The target is a metallopeptidase family protein.

Target sequence: MVTIEEMGRMLDEIADSFPEEMFRELSGGIVLVPELKLNPMSVNSDLYILGEYHRGFNSGKYILIYYGSFMKVYGYMEESELKERLEHTLKHEFIHHLEALAGERGLEKEDAKNLFDYIMLRDWKSRK

Starting binder: MSARRRKFALIKRLTRLAREHFPGASPEAVMDVVARIFANMSVEEVEEALREGGDDGLLELLRRAFEEYEANPELQNIEPASSDSSVLR

Folding the sequences together gives this model.
């Protein structure tokens, strides 16, 4: 079973793959917490929150990743497959971050997804 | 080590200290306070506090941030700005 410390290292590796521009105004960073969190819409205690994007007190912005939820849903997976699911979840939260930044600037949500894709592609090319 | 990597390490350390030394604070309050510190201070400024006072330096940052957080009770019930990632089990 992947430990919380091992998942923390996976997160660090995934975050290193993202352009620094993605972290603009993400003052609280990406935080891995041990808790399991159920979606309040869950009727059968079977819908788990994997990650959340927060705009906290005085514009503090951060991403939470729930280790307990991940292990409940994906704990049976091999480490490489678990890392792929973790990366997918993290990308989703970064899109929310770009949506929030776009909203502050009067841009459309669809622009945020396109901006995410643009930034990722541009960074990939510049690293060659 | 990049500034981002140093920042993430400091966030982990501040979060641990906050949970240990402010046990009455909800997990949400802890994260809001830590994010607030980095909204107002550079990585280098937080590193200086650590260098000068060790964990006590970081605890002073937390104490000040929690005082500000508690002084603004109207902000303590703000919901997240965006949605979550949810999966059926």
């Amino acid at each position: 079973m992947v430990t919380i410390e091992e998942m923390g290292r996976m997160l660090d590796e995934i975050a290193d793959s993202f352009p620094e521009e993605m972290f603009r105004e993400l003052s609280g960073g990406i935080v891995l917490v041990p808790e399991l969190k159920l979606n309040p819409m869950s009727v059968n205690s079977d819908l788990y929150i994997l990650g959340e994007y927060h705009r906290g007190f005085n514009s503090g912005k951060y991403i939470l990743i729930y280790y307990g939820s991940f292990m409940k849903v994906y704990g049976y997976m091999e480490e490489s497959e678990l890392k792929e699911r973790l990366e997918h979840t993290l990308k989703h939260e970064f899109i929310h971050h770009l949506e929030a930044l776009a909203g502050e600037r009067g841009l459309e949500k669809e622009d945020a997804k396109n901006l995410f894709d643009y930034i990722m592609l541009r960074d990939w090319k510049s690293r060659k | 080590m990049s500034a981002r990597r140093r920042k993430f390490a400091l966030i982990k350390r501040l979060t641990r200290l906050a949970r240990e030394h402010f046990p009455g604070a909800s997990p949400e309050a802890v994260m809001d306070v830590v994010a607030r510190i980095f909204a107002n201070m550079s990585v280098e400024e937080v590193e200086e506090a650590l260098r000068e006072g060790g964990d006590d330096g970081l605890l002073e940052l937390l104490r000040r941030a929690f005082e500000e957080y508690e002084a603004n009770p109207e902000l303590q019930n703000i919901e997240p700005a965006s949605s979550d990632s949810s999966v059926l089990r």

All structures and effects on binding described here were predicted, not measured.

## Trial 1

Changing M to F at position 31 and R to Y at position 36 gave a design expected to be a stronger binder, which became the baseline. On the binder's second helix, F31 kept methionine's contacts with target V31, Y62 and L64 and added V33. Y36 lay against target F57 and N58, whereas arginine had no steady partner. Either ring could have helped by burying more surface.

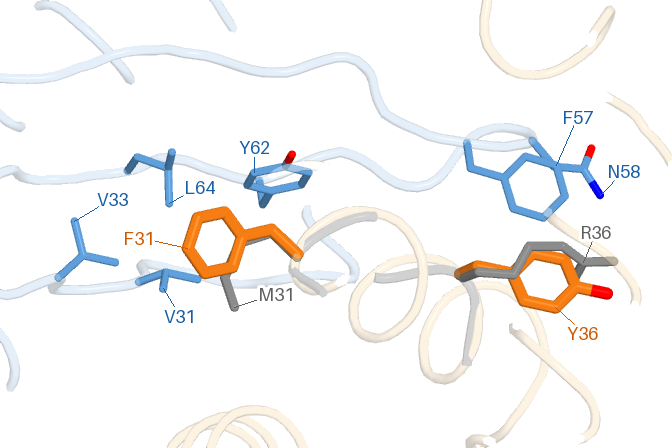
M to F at position 31 and R to Y at position 36 near target V31, V33 and F57, with old side chains gray, new ones orange and target residues blue. These views use one predicted model apiece and draw its polar contacts as dashes; the text counts only contacts that most of the models share.

## Trial 2

Expected binding was essentially unchanged by D to N at position 32, F to Y at position 38 and S to N at position 86. Binder N32 hydrogen-bonded to the target's F57 backbone instead of Y62, and the ring at 38 stayed on target S27. In the binder's strand, N86 traded packing on target L47 for hydrogen bonds with Y48 and Y74. None was kept.

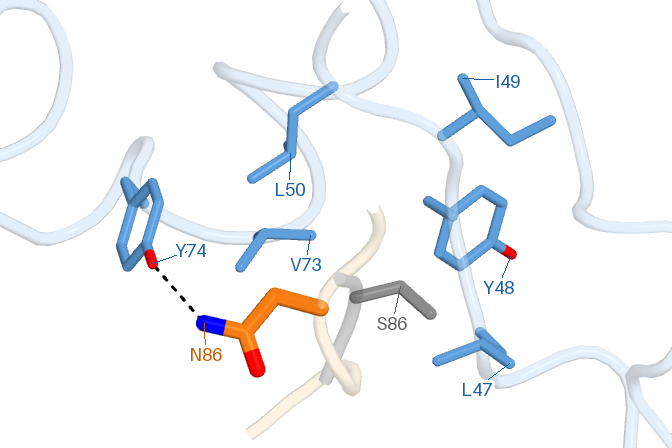
S to N at position 86, with target L47, Y48 and Y74.

## Trial 3

With Y to F at position 36 and F to I at position 38, a weaker binder was expected. It adopted a different pose, in which F36 lacked tyrosine's contacts with target F57 and N58, and I38 left target S27 and only grazed P19. The lost hydroxyl, the lost ring or both may have mattered.

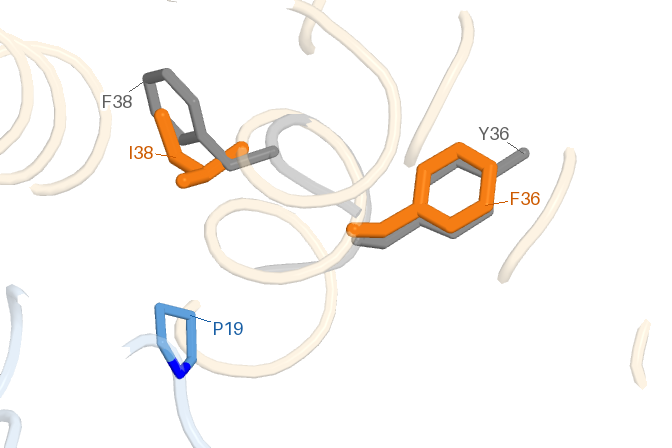
Y to F at position 36 and F to I at position 38 near target P19, with the old binder laid onto the new pose.

## Trial 4

L to H at position 88 left expected binding about the same and was not retained. Near the binder's C terminus, histidine replaced packing on target D46 with a hydrogen bond and leaned on target L47, suggesting that this position tolerated a polar side chain.

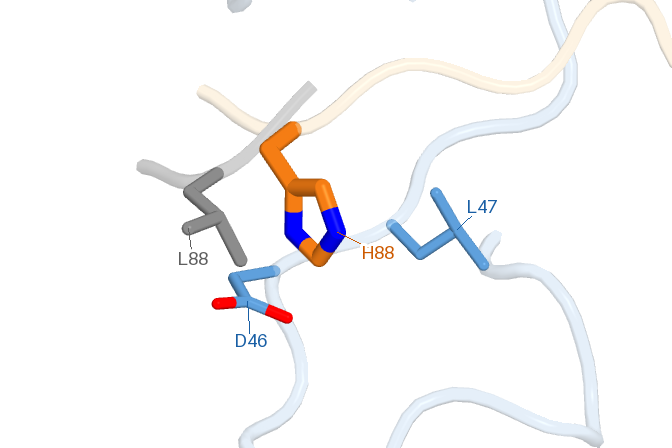
L to H at position 88, with target D46 and L47.

## Trial 5

The variant with I to D at position 11 and E to L at position 68 was expected to be a far weaker binder. It could not be placed reliably on the target. Binder I11 had rested on target G28, and binder E68 on target F57. Burying a carboxylate against glycine could be costly, but that remains conjecture.

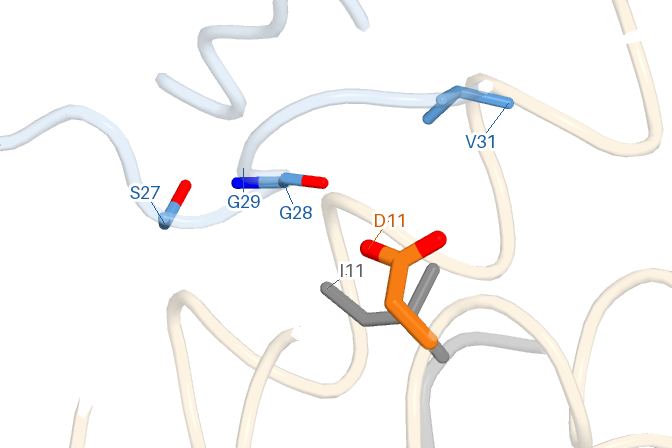
I to D at position 11, with target S27, G28 and G29.

## Trial 6

K to T at position 7 and F to M at position 38 made little difference to expected binding, so the baseline stood. Threonine lost lysine's hydrogen bonds to the target backbone at L26 and S27, which were apparently dispensable here. Methionine took over phenylalanine's packing on target S27.

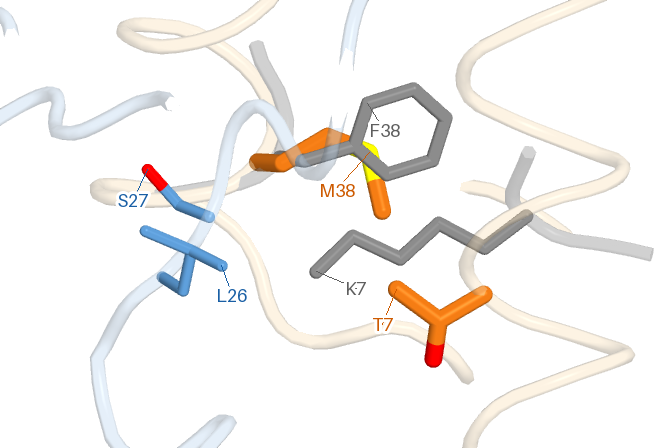
K to T at position 7 and F to M at position 38, with target L26 and S27.

## Trial 7

F to L at position 31 alone was expected to make a much stronger binder and was carried forward. Leucine kept target Y62 and L64 but gave up V31 and V33. In the binder's loop, Q76 reached target F57, and N77 met target R55 and formed a backbone hydrogen bond with G56. Leucine's shape may have let the binder settle differently in this background.

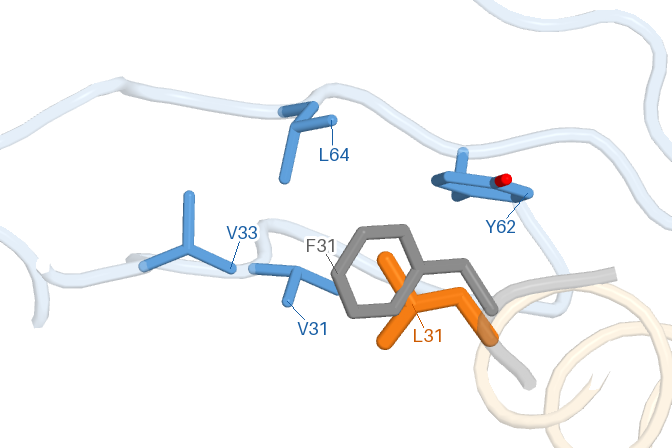
F to L at position 31, with target V31, V33, Y62 and L64.

## Trial 8

A much weaker binder was expected from L to I at position 31 with Y to M at position 69. Isoleucine added target V31 to leucine's partners, but M69 lost tyrosine's contact with target F57, and binder E68 and N72 left that ring too. Uncovering it was a plausible cost, though not separable from isoleucine's different branching.

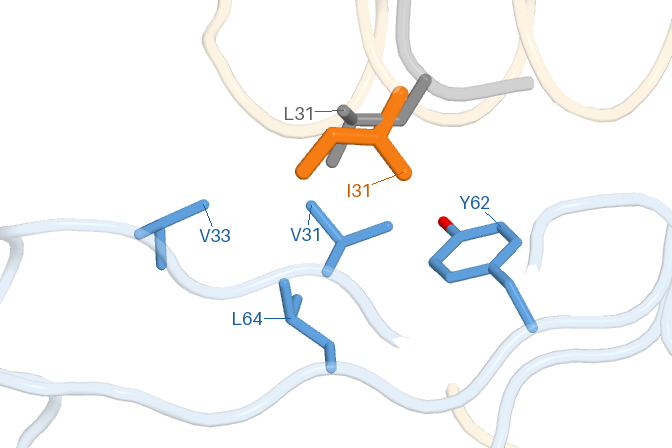
L to I at position 31, with target V31, Y62 and L64.

## Trial 9

On its own, L to M at position 31 was expected to give a far weaker binder. Methionine kept target Y62 but exchanged L64 for V31, while binder L75 and Q76 lost their hold on target N58 and F57, respectively. Position 31 again seemed to influence how the loop was seated.

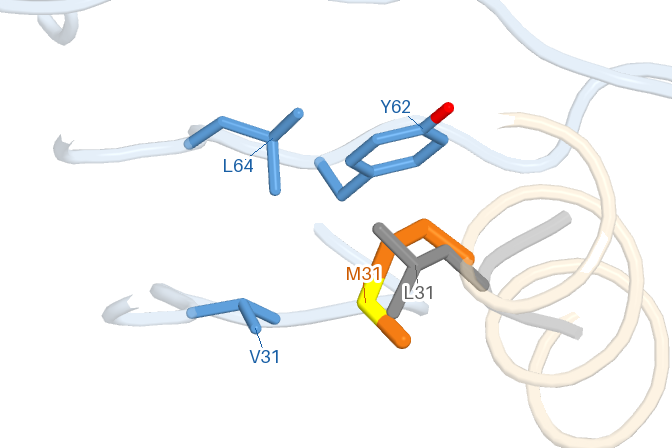
L to M at position 31, with target V31, Y62 and L64.

## Trial 10

R to Y at position 19, F to I at position 38 and S to Q at position 85 together produced a design expected to bind far more weakly. Y19 lost arginine's glancing contact with target V33, I38 stayed on target S27, and Q85 added target I49 to serine's partners, N39 and L47. Binder K7 lost its hydrogen bonds, but trial 6 had tolerated that, so the contacts did not readily explain the drop.

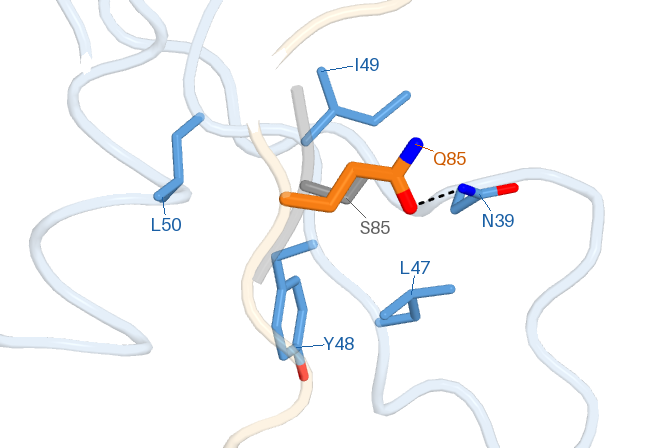
S to Q at position 85, with target N39, L47 and I49.

## Trial 11

Combining D to V at position 32, Y to N at position 36 and S to Y at position 82 was expected to weaken the binder. Valine could not make aspartate's hydrogen bond to target Y62. N36 shifted from target F57 and N58 to S59 and G60, and binder E68, Y69 and N72 also left target F57. Y82 preserved serine's contacts with target Y53 and H96, making the helix substitutions the likelier cause.

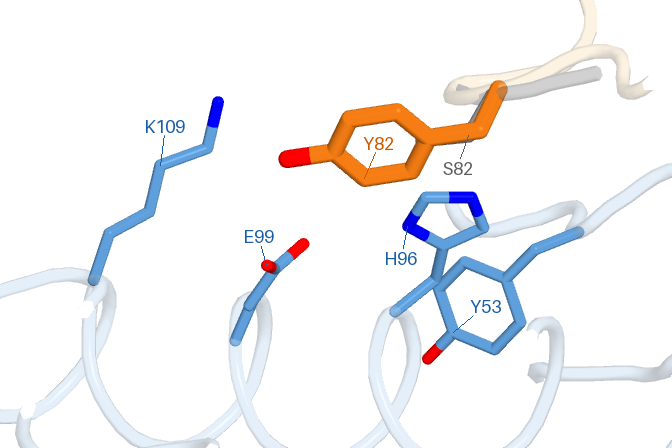
S to Y at position 82, with target Y53 and H96.

## Trial 12

After N to E at position 77 and S to L at position 83, the binder was expected to be much weaker. E77 formed a salt bridge with target R55 but lost asparagine's hydrogen bonds to target G56. L83 reached target N39, whereas serine had only brushed the target. The new charge pair may not have compensated for a looser loop.

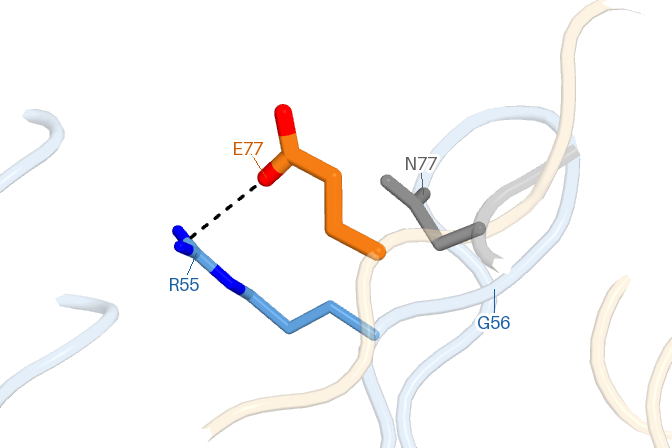
N to E at position 77, with target R55 and G56.

## Trial 13

R to G at position 5 with L to F at position 75 was expected to yield a far weaker binder. Glycine removed a salt bridge to target D16 and packing on D12, and may have destabilized the first helix. F75 still touched target F57 but lost leucine's packing and backbone hydrogen bond with N58.

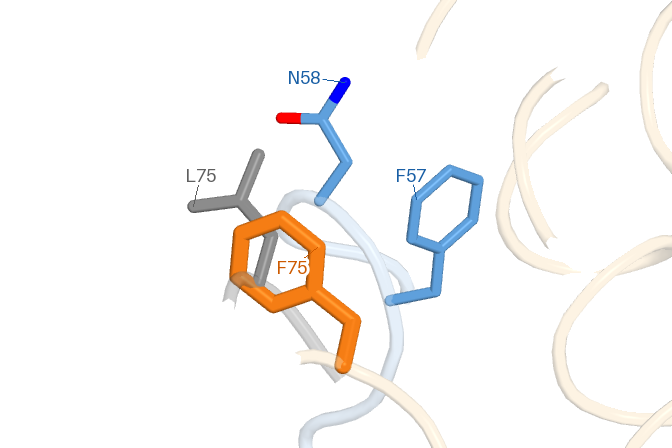
L to F at position 75, with target F57 and N58.

## Trial 14

A stronger binder was expected from P to L at position 27 and A to Q at position 39, and both joined the baseline. L27 reached target V33, where proline had made no steady contact. Q39 hydrogen-bonded to target N58, which alanine had only skimmed. Nonpolar packing at one end of the second helix and polar pairing at the other could each have contributed.

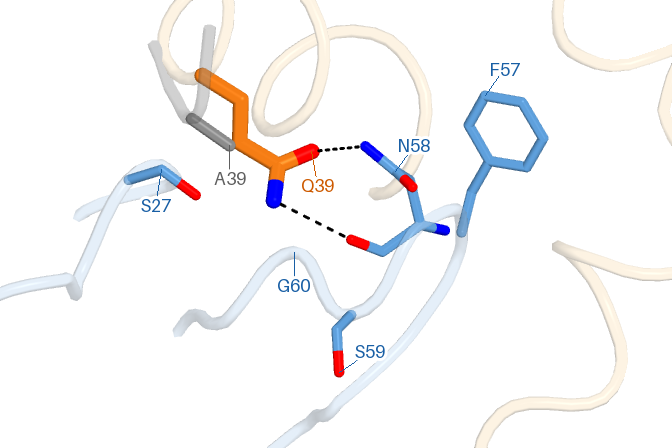
A to Q at position 39, with target S27, N58 and S59.

## Trial 15

T to V at position 15, L to M at position 31 and I to K at position 78 were together expected to strengthen the binder, and all were kept. V15 gained a nonpolar contact with target V31, while K78 lost isoleucine's contact with target S59. Methionine this time retained all of leucine's partners, now target V31, Y62 and L64. The contrast with trial 9 may reflect support from binder V15 and L27 on the same patch.

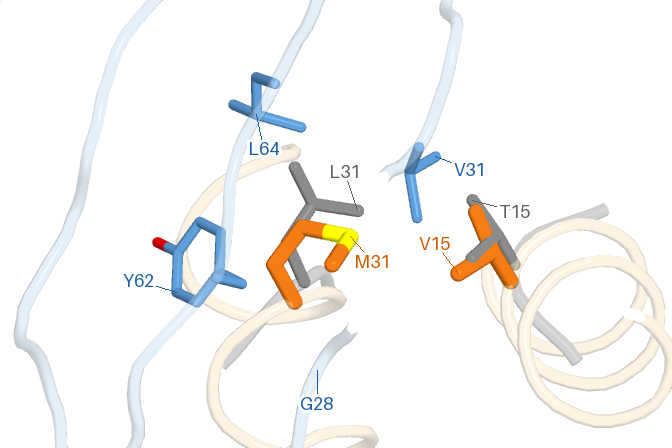
L to M at position 31 and T to V at position 15, with target V31, Y62 and L64.

## Trial 16

Expected binding held level with N to S at position 77 and S to V at positions 85 and 86, and the baseline remained. S77 turned a marginal contact into a hydrogen bond with the target's R55 backbone. The valines lost hydrogen bonds to target N39 and Y74 but kept packing on L47 and L50 and added V73, apparently an even exchange.

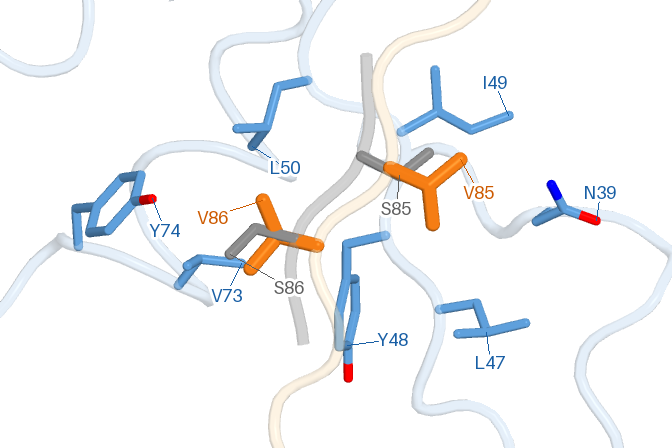
S to V at positions 85 and 86, with target L47, L50 and V73.

## Trial 17

F to S at position 8 and F to Y at position 38 gave a binder of similar expected strength and were not adopted. Y38 stayed on target S27. S8 gave up phenylalanine's packing on target F23, G29 and I30 and scarcely reached D12. The contacts did not explain why this cost so little.

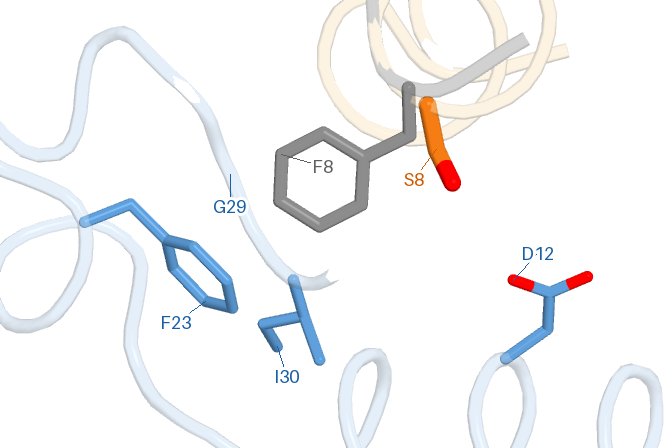
F to S at position 8, with target D12, F23, G29 and I30.

## Trial 18

With R to K at position 5, Q to W at position 39 and D to H at position 84, the design was expected to be a weaker binder. K5 kept the salt bridge to target D16 but left D12. H84 preserved backbone pairing with target L50 and G51 while removing a negative charge near E93. Tryptophan swapped glutamine's hydrogen bonds to target N58 for packing on E25 and S27, perhaps the main cost.

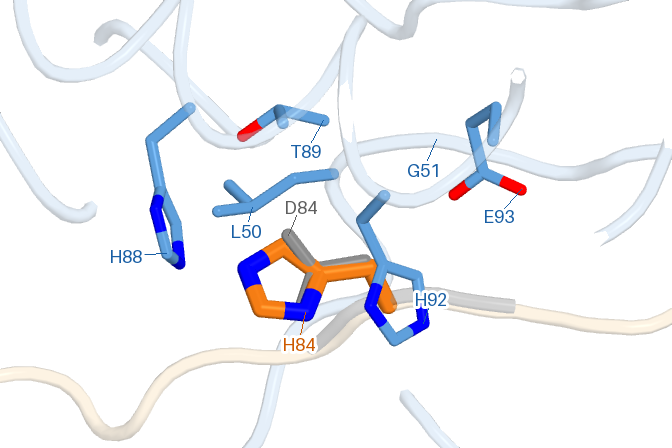
D to H at position 84, with target T89, H92 and E93.

## What this target wants

The best design came from trial 15 and was expected to be a far stronger binder than the start: MSARRRKFALIKRLVRLAREHFPGASLEAVMDVVAYIFQNMSVEEVEEALREGGDDGLLELLRRAFEEYEANPELQNKEPASSDSSVLR

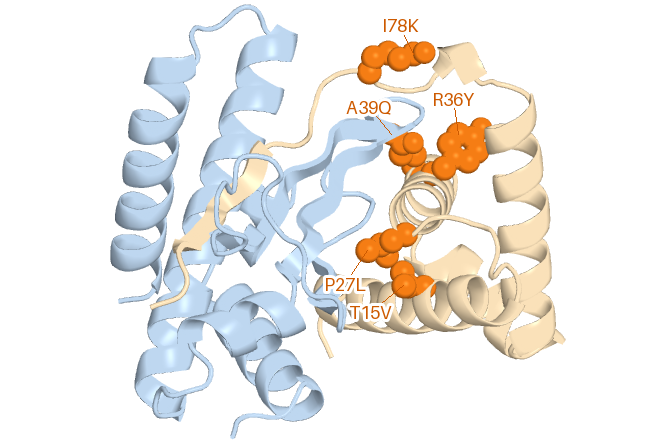
The final complex, with the target pale blue, the binder pale orange and side chains that differ from the start as orange spheres.

The predictions favored a binder that surrounds target F57 and N58, using Y36, Y69 and L75 for packing and D32 and Q39 for hydrogen bonds. Losing contacts there repeatedly accompanied weaker expected binding, though usually in combined substitutions. On the target's V31, V33, Y62 and L64 patch, they favored nonpolar side chains at binder positions 15, 27 and 31. Leucine was best at 31 in single substitutions, while methionine fitted once V15 and L27 were present.

The binder's first helix set R4, R5 and K12 against target D12, D16 and E20, and I11 against target G28. Its C-terminal stretch, from 82 to 88, paired with the target through the backbone and accepted several side-chain changes. The predictions favored keeping these features and disfavored designs with glycine at 5, aspartate at 11, isoleucine at 38 or a loosened loop around 75 to 77.